# Editing an antibody against acyl carrier protein

The target is acyl carrier protein from Bacillota: MSKVSETVFKCHTKLMKERGIERESCAELEVRRANGIDSLGIVNLILDIEEELNIDMDEYLPSIRKCKTIGEIVNIIENACA

The starting antibody Fv, with each chain numbered sequentially: VH: QVQLQQSGAELVKPGASVKLSCKASGYDTDGLEYYWVKQRPGQGLEWIGEIIPQNGKANFNEKFKSKATLTVDKSSSTAYMQLSSLTSEDSAVYYCTRYDDPAYWGQGTLVTVSA VL: DIQMTQSPASLSVSVGETVTITCRASENIKFAVAWYQQKQGKSPQLLVYAASILTDGVPSRFSGSGSGTQYSLKINSLQSEDFGSYYCQHLRISPSTFGGGTKLEIK

Folding the sequences together gives this model.
Amino acid sequence: MSKVSETVFKCHTKLMKERGIERESCAELEVRRANGIDSLGIVNLILDIEEELNIDMDEYLPSIRKCKTIGEIVNIIENACA
Amino acid sequence: QVQLQQSGAELVKPGASVKLSCKASGYDTDGLEYYWVKQRPGQGLEWIGEIIPQNGKANFNEKFKSKATLTVDKSSSTAYMQLSSLTSEDSAVYYCTRYDDPAYWGQGTLVTVSA
Amino acid sequence: DIQMTQSPASLSVSVGETVTITCRASENIKFAVAWYQQKQGKSPQLLVYAASILTDGVPSRFSGSGSGTQYSLKINSLQSEDFGSYYCQHLRISPSTFGGGTKLEIK
């Protein structure tokens, strides 16, 4: 598992816990409110990831907004860091 | 389909308190927040606060921290907002909403504060 | 707190015209913008979230765009049912404040 994958899953698990959802993140989880992600949740997720990886993802936000799963978010960020 | 049913209109005197309710039906509410919004007649929307039903954590617009109290009853899927020390400035329609895809809004509760 | 400055406050236009409503945030809100339509006497309804994603059932003549601090809602080929009030809201941090609103009226 890449450093990006580990960071994204960690940040998403943290976000879900803050919203009362006791679940570990994985690539198959959908970007939905039931998985802790709404407009506010996605912003918090992105900010946490940016801080952990010390990157700026503003250029990739349009693509990230269209992602349906956590795995798709991971793929975009991995490509950005390559 | 999710629906948010709010309690009926309130006519109250200055200095009183009122407790508004917002009942969710139609899907699982775990991890979802209730937001409350104020709209005075002919005015825009003001965000009052939010509450997470799973752990009861609430956040408020500073303007409303001493005015509003938010609670939730998970077993009935009902959120509540109590407004205290009412003045004419509190006369408004109060909405509850839940951000989902799509977002859902209650029908609003009119509160009229009249001496 | 993040402030949302919405313009214009009101707009008088004819059916068939194209309208653009803008919101400026006092700091970067990372596409965390929702747009609402409110008809007289009705609850607000979500049109767009995440700056550019249309809610199901919203006509494609509506579109959202923007980044950073500048966001817009565009209505192409305005229809008679589009008249009402429009609000932006940021959802980056609490409090999730609204713009001042735009009243869209028939010319």

All structures and binding effects described here come from computation, and none is measured.

## Heavy Asn35, Leu52 and Ile99

Q: What happens with asparagine in place of heavy Tyr35, leucine in place of heavy Ile52 and isoleucine in place of heavy Tyr99? Tyr35 has no steady contact, Ile52 rests against target Arg19, and Tyr99 grazes target Arg33 and Asp38.

A: Predicted binding is reduced, so the start remains the working design. The mutant has no reliable pose, leaving no contacts to explain the loss.

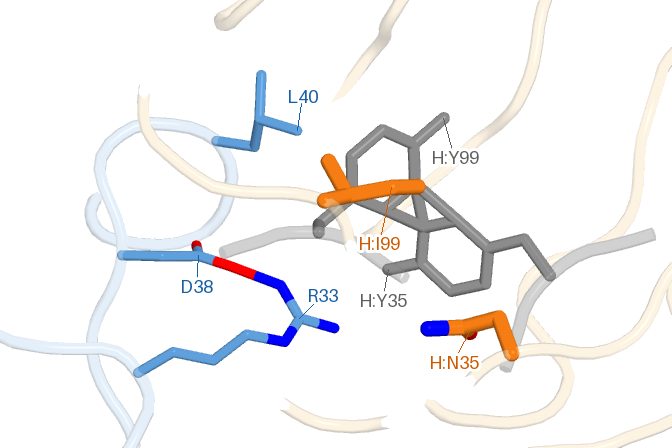
Heavy Ile99 and Asn35 (orange) replace tyrosines (gray) near target Arg33, Asp38 and Leu40 (blue). Throughout, dashed lines are the polar contacts of just the one model drawn; only those that persist from model to model count as bonds in the text.

## Heavy Trp52 and Tyr100, light Asp50

Q: What about tryptophan in place of heavy Ile52, tyrosine in place of heavy Asp100 and aspartate in place of light Ala50? Ile52 meets target Arg19, Asp100 salt-bridges target Arg33, and Ala50 brushes target Arg65.

A: The mutant ranks far worse and is dropped. Its placement is uncertain, but losing the charge that pairs with Arg33 plausibly contributes.

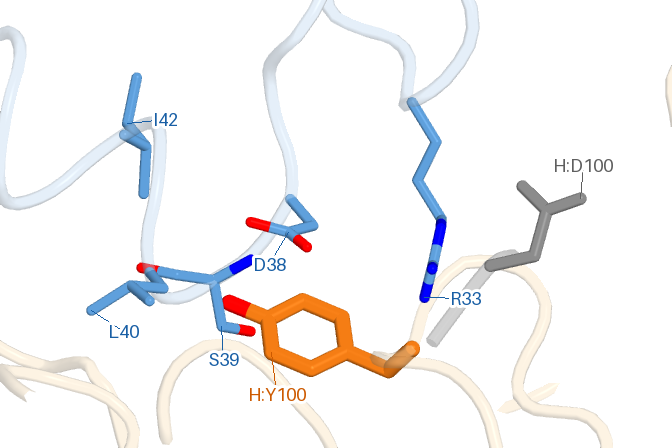
Heavy Tyr100, overlaid on the earlier pose, appears with target Arg33, Asp38 and Ser39.

## Heavy Leu99, light Asp49

Q: How do leucine in place of heavy Tyr99 and aspartate in place of light Tyr49 fare? Tyr99 skims target Arg33 and Asp38, and framework Tyr49 just reaches target Ser39.

A: Predicted binding is greatly reduced, and neither edit stays. No dependable pose emerges; these rings may support the binding loops.

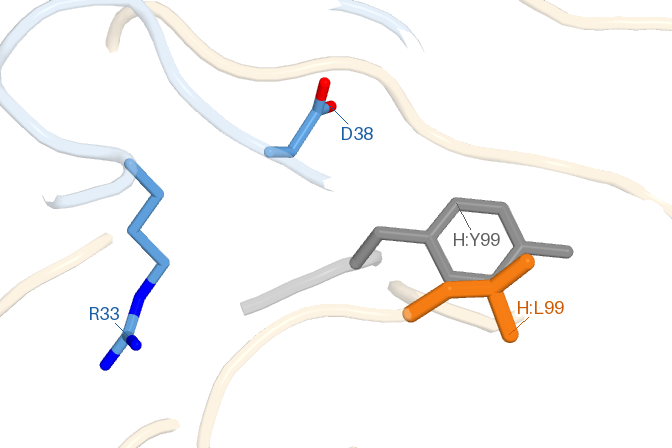
Heavy Leu99 is shown with target Arg33 and Asp38.

## Heavy Asp99 and Glu100, light Val32

Q: What follows from aspartate in place of heavy Tyr99, glutamate in place of heavy Asp100 and valine in place of light Ala32? Tyr99 grazes target Arg33 and Asp38, Asp100 pairs with that arginine, and Ala32 brushes target Val43.

A: This set ranks far worse and is discarded. The pose is unresolved, but extra negative charge near Arg33 appears insufficient to offset the other changes.

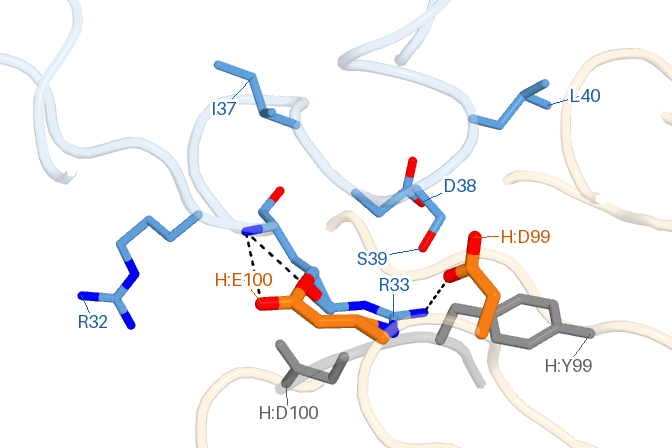
Heavy Glu100 and Asp99 appear with target Arg33, Asp38 and Ser39.

## Light Ile32 and Thr53

Q: What comes of isoleucine in place of light Ala32 and threonine in place of light Ile53? Ala32 skims target Val43, while Ile53 lies against target Arg65.

A: Predicted binding is sharply reduced, so both are dropped. Without a trustworthy pose, crowding at 32 and lost nonpolar contact at 53 are only possibilities.

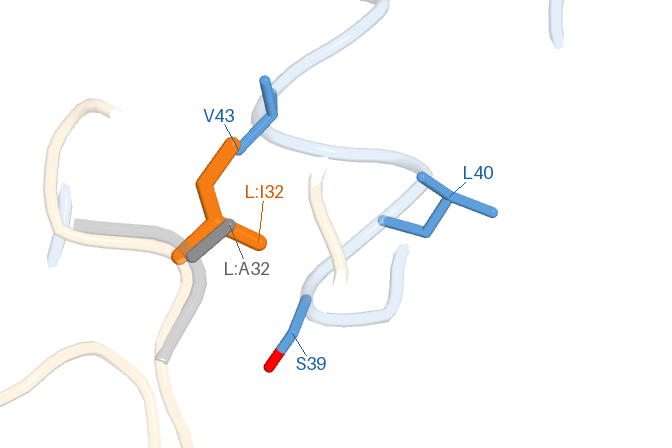
Light Ile32 is overlaid on the earlier pose beside target Ser39, Leu40 and Val43.

## Heavy Leu52, light Phe49 and Val51

Q: How about leucine in place of heavy Ile52, phenylalanine in place of light Tyr49 and valine in place of light Ala51? Ile52 contacts target Arg19, Tyr49 grazes target Ser39, and Ala51 lacks a steady partner.

A: The mutant ranks far worse, and the working design stands. These chemically modest edits leave no reliable pose, and the cause is unclear.

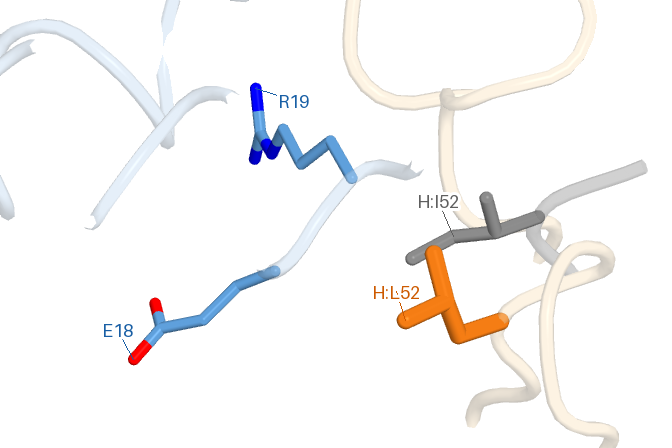
Heavy Leu52 is drawn with target Glu18 and Arg19.

## Heavy Val52, light Arg30 and Leu53

Q: What happens with valine in place of heavy Ile52, arginine in place of light Lys30 and leucine in place of light Ile53? The isoleucines touch target Arg19 and Arg65, respectively. Lys30 lies against target Leu47 and Leu61 and salt-bridges Glu50 and Asp58.

A: Predicted binding is improved, and all three enter the working design. Val52 keeps Arg19, Arg30 keeps only Leu47 and Glu50, and Leu53 adds target Pro62. The pose shifts: heavy Asp101 pairs with target Arg65, and light Phe31 reaches target Val43 and Ile46. Better coverage of this nonpolar helix face may explain the gain, though no edit is isolated.

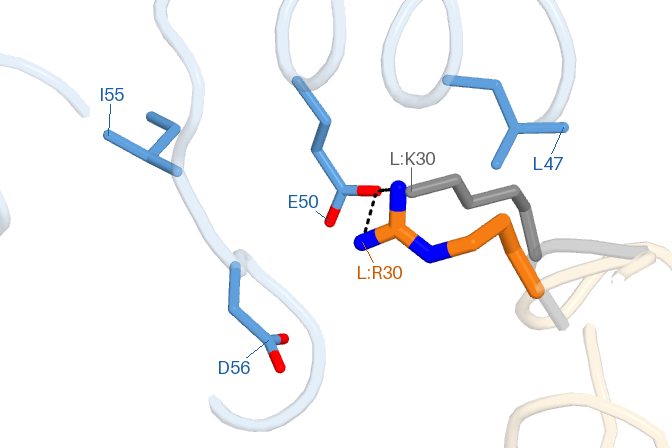
Light Arg30 appears with target Leu47, Glu50 and Asp56, with the old binder overlaid on the new pose.

## Heavy Glu35, light Thr32

Q: How do glutamate in place of heavy Tyr35 and threonine in place of light Ala32 fare? Tyr35 now rests on target Leu40, and Ala32 brushes target Val43 and Leu47.

A: The pair ranks far worse and is discarded. No clear pose results; polar groups may suit these hydrophobic neighbors poorly.

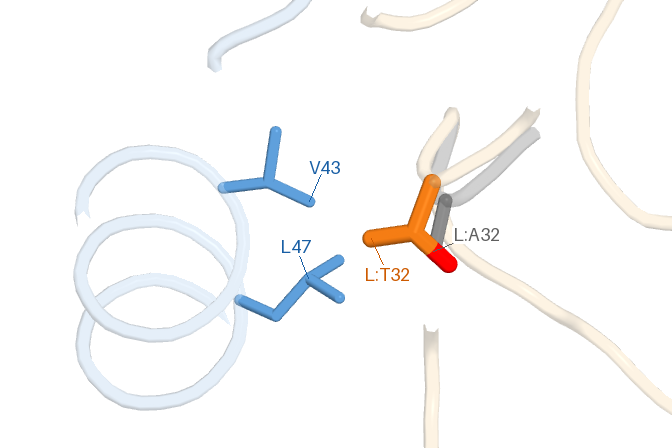
Light Thr32, overlaid on the earlier pose, is shown with target Val43 and Leu47.

## Heavy Trp52, Thr55 and Leu99

Q: What about tryptophan in place of heavy Val52, threonine in place of heavy Asn55 and leucine in place of heavy Tyr99? Val52 contacts target Arg19, Asn55 skims target Gly20, and Tyr99 now meets target Ser39 and Leu40.

A: Predicted binding is greatly reduced, and nothing carries forward. The pose is uncertain, but tryptophan may be too bulky, and leucine may replace the tyrosine ring poorly.

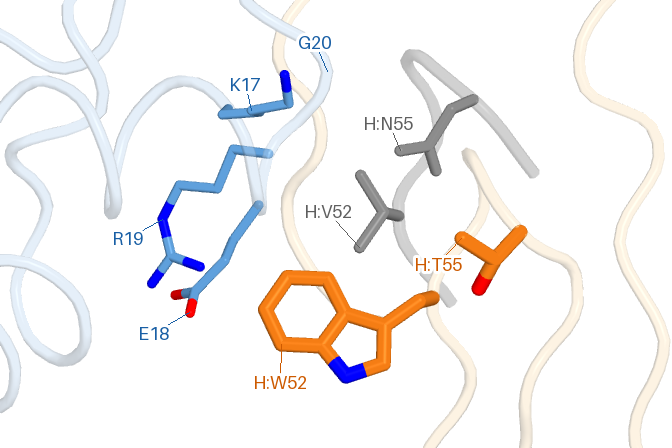
Heavy Trp52 and Thr55 appear with target Lys17 through Gly20.

## Light Lys30 and Val91

Q: What follows from lysine in place of light Arg30 and valine in place of light Leu91? Arg30 touches target Leu47 and pairs with Glu50, while Leu91 rests on target Leu40.

A: The mutant ranks better and becomes the working design. Both new residues keep the same partners, so the contacts do not explain the gain.

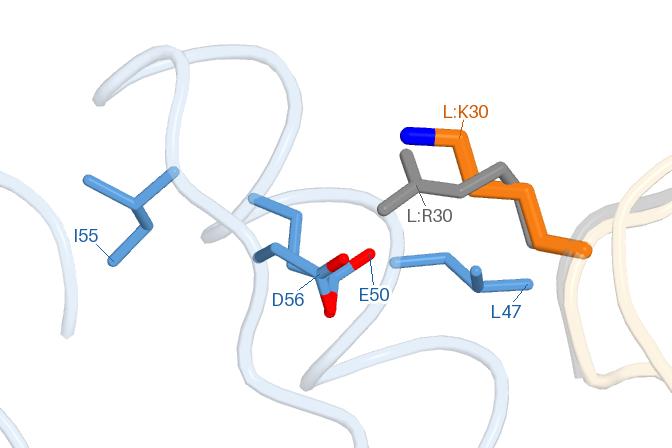
Light Lys30 is drawn with target Leu47, Glu50 and Asp56.

## Heavy Tyr28 and Arg100, light Val53

Q: What comes of tyrosine in place of heavy Asp28, arginine in place of heavy Asp100 and valine in place of light Leu53? Asp28 grazes target Arg33, while Asp100 salt-bridges it and hydrogen-bonds to target Ser39. Leu53 covers target Pro62 and Arg65.

A: Predicted binding is sharply reduced, and the edits are dropped. There is no dependable pose, though repulsion between Arg100 and target Arg33 is a plausible contributor.

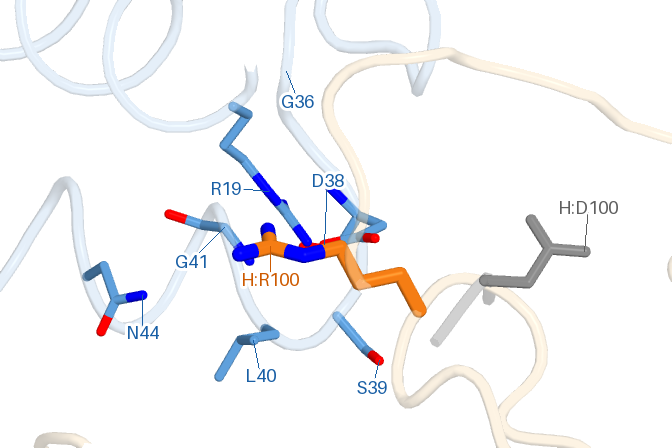
Heavy Arg100 is overlaid on the earlier pose near target Asp38, Ser39 and Leu40.

## Heavy Ile53 and Leu55, light Thr95

Q: How about isoleucine in place of heavy Pro53, leucine in place of heavy Asn55 and threonine in place of light Pro95? Neither proline steadily contacts the target, and Asn55 just reaches target Gly20.

A: Predicted binding is improved, and the working design takes all three. Leu55 settles against Gly20, while Ile53 and Thr95 make no steady contact. Heavy Asp30 gains a backbone hydrogen bond with target Arg33 as heavy Tyr27 leaves it, and light Arg92 gains packing and a hydrogen bond with target Asn44. Removing the prolines may let the loops adjust, though leucine could equally contribute.

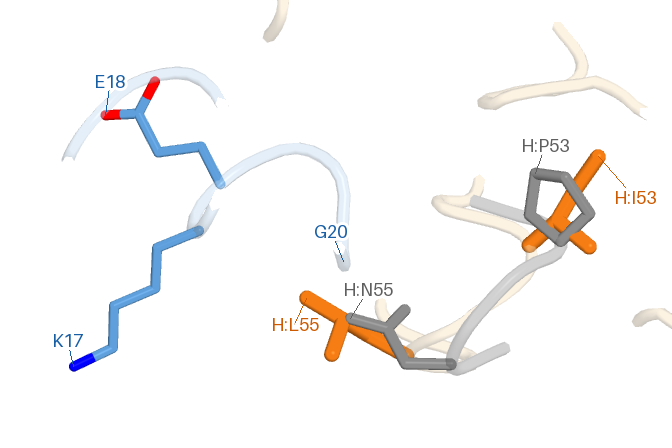
Heavy Leu55 and Ile53 appear with target Lys17, Glu18 and Gly20.

## Heavy Tyr31, light Asn30 and Tyr92

Q: What happens with tyrosine in place of heavy Gly31, asparagine in place of light Lys30 and tyrosine in place of light Arg92? Gly31 brushes target Arg33. Lys30 touches target Leu47 and pairs with Glu50 and Asp56; Arg92 contacts target Asn44 and Leu47 and pairs with Asp48.

A: The mutant ranks worse and is set aside. Tyr31 meets Arg33, and both light positions keep their packing but lose their salt bridges. Heavy Glu33 also nears the like-charged target Asp38. Poorer charge matching probably outweighs the added contact.

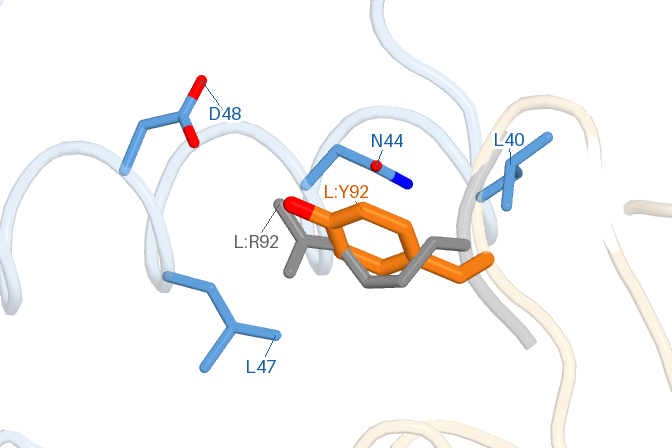
Light Tyr92 is shown with target Asn44, Leu47 and Asp48.

## Light Asn31 and Phe91

Q: How do asparagine in place of light Phe31 and phenylalanine in place of light Val91 fare? Phe31 spans target Val43, Ile46, Leu47, Glu50 and Leu61, while Val91 touches target Leu40.

A: Predicted binding is reduced, so neither stays. Asn31 hydrogen-bonds to target Asp58, Phe91 covers target Ser39, Leu40 and Val43, and light Lys30 loses its bridge to target Glu50. The new contacts seem not to repay uncovering the hydrophobic patch.

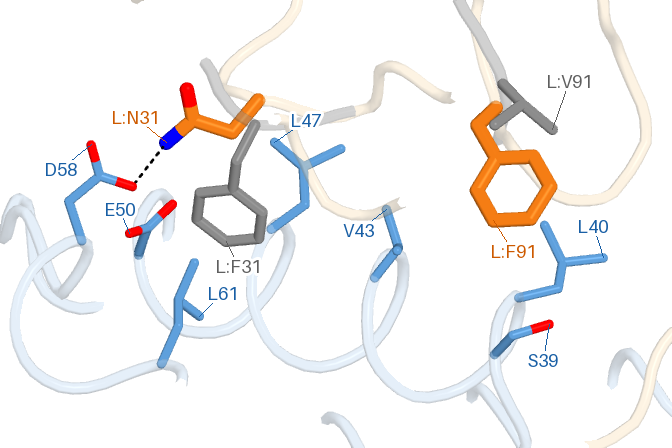
Light Asn31 and Phe91 appear with target Leu40, Val43, Leu47 and Asp58.

## Heavy Gln32, light Trp50 and Tyr92

Q: What about glutamine in place of heavy Leu32, tryptophan in place of light Ala50 and tyrosine in place of light Arg92? Leu32 contacts target Arg19, Arg33 and Gly36; Ala50 skims target Val43 and Leu61; Arg92 engages target Asn44, Leu47 and Asp48.

A: This combination ranks far worse and is discarded. Trp50 reaches target Ile42 and Arg65, but Gln32 has no steady partner and Tyr92 keeps only Leu47. Losing anchors on both chains is the likely cost.

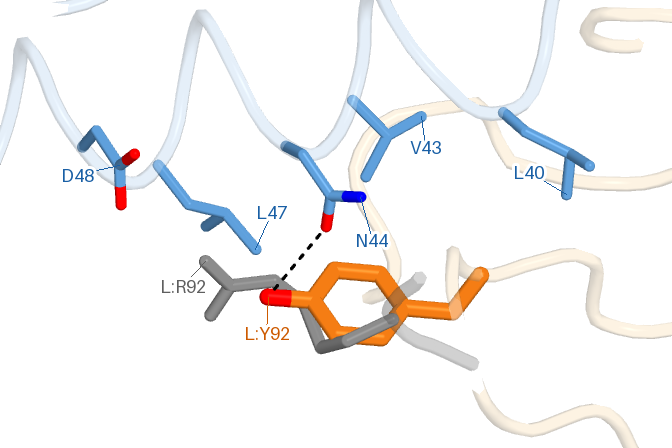
Light Tyr92 is drawn with target Val43, Asn44, Leu47 and Asp48.

## Light Thr30, Ala31 and Leu92

Q: What follows from threonine in place of light Lys30, alanine in place of light Phe31 and leucine in place of light Arg92? Phe31 covers the patch around target Leu47, while the basic residues pair with target Glu50, Asp56 and Asp48.

A: Predicted binding is greatly reduced, and the working design stands. Thr30 and Leu92 still touch Leu47 but cannot form salt bridges, and Ala31 only grazes target Asp58. The losses of charge and ring probably compound.

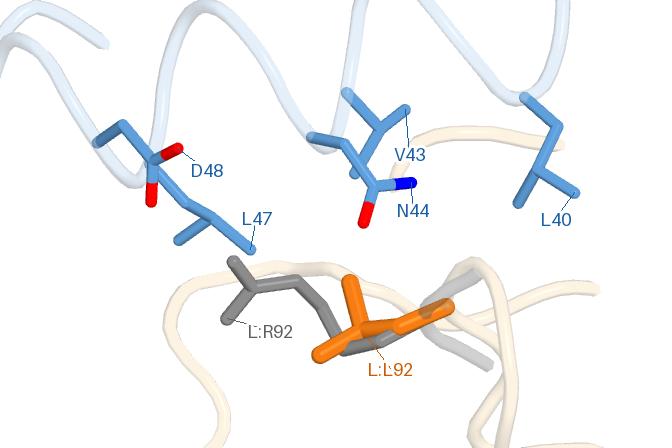
Light Leu92 appears with target Asn44, Leu47 and Asp48.

## Heavy Gln28, light Asn31

Q: What comes of glutamine in place of heavy Asp28 and asparagine in place of light Phe31? Asp28 now salt-bridges target Arg33, and Phe31 covers the target's hydrophobic patch.

A: The mutant ranks worse and is dropped. Gln28 makes no steady contact, and Asn31 again hydrogen-bonds to target Asp58. Light Lys30 and Asp56 lose their bridges to target Glu50 and Arg65. Lost packing and charge pairing may both matter.

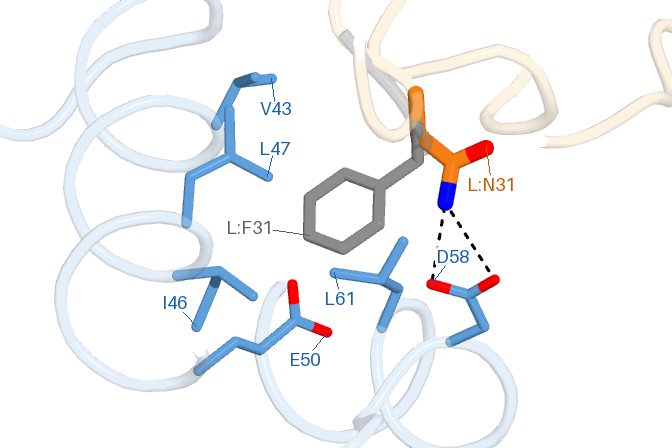
Light Asn31 is shown with target Val43, Ile46, Leu47, Asp58 and Leu61.

## What this target wants

The best design overall: VH: QVQLQQSGAELVKPGASVKLSCKASGYDTDGLEYYWVKQRPGQGLEWIGEIVIQLGKANFNEKFKSKATLTVDKSSSTAYMQLSSLTSEDSAVYYCTRYDDPAYWGQGTLVTVSA VL: DIQMTQSPASLSVSVGETVTITCRASENIKFAVAWYQQKQGKSPQLLVYAASLLTDGVPSRFSGSGSGTQYSLKINSLQSEDFGSYYCQHVRISTSTFGGGTKLEIK

It carries heavy Val52, Ile53 and Leu55 with light Leu53, Val91 and Thr95. It ranks far better than the start, with a confidently predicted interface.

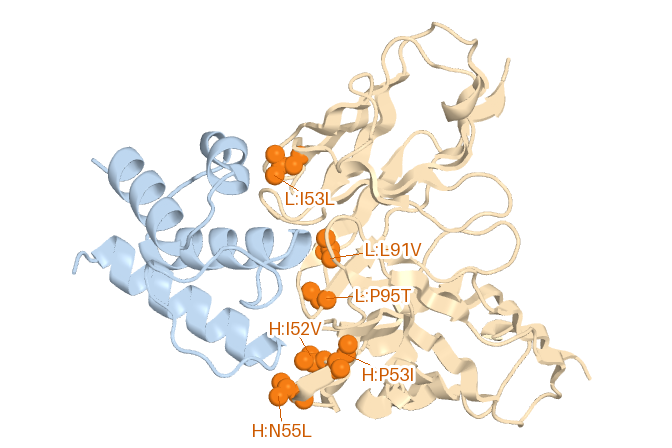
The final complex shows the target in pale blue, the binder in pale orange and changed side chains as orange spheres.

The predictions favor a large hydrophobic side chain, here phenylalanine, at light 31, over target Val43, Ile46, Leu47 and Leu61. Beside it, they favor basic light Lys30 and Arg92 facing target Glu50, Asp56 and Asp48. Acids suit the target's arginines: heavy Asp28 and Asp100 for Arg33, heavy Glu33 for Arg19, and light Asp56 for Arg65.

Aliphatic side chains supply further packing: heavy Leu32 and Val52 on target Arg19, heavy Leu55 on target Gly20, light Leu53 on target Pro62 and Arg65, and light Val91 on target Leu40.

Because the edits come in groups, the cautions are inferences. The predictions disfavor replacing heavy Tyr99 or Asp100, enlarging light Ala32, putting tryptophan at heavy 52, or giving up the light Phe31 ring and the salt bridges beside it.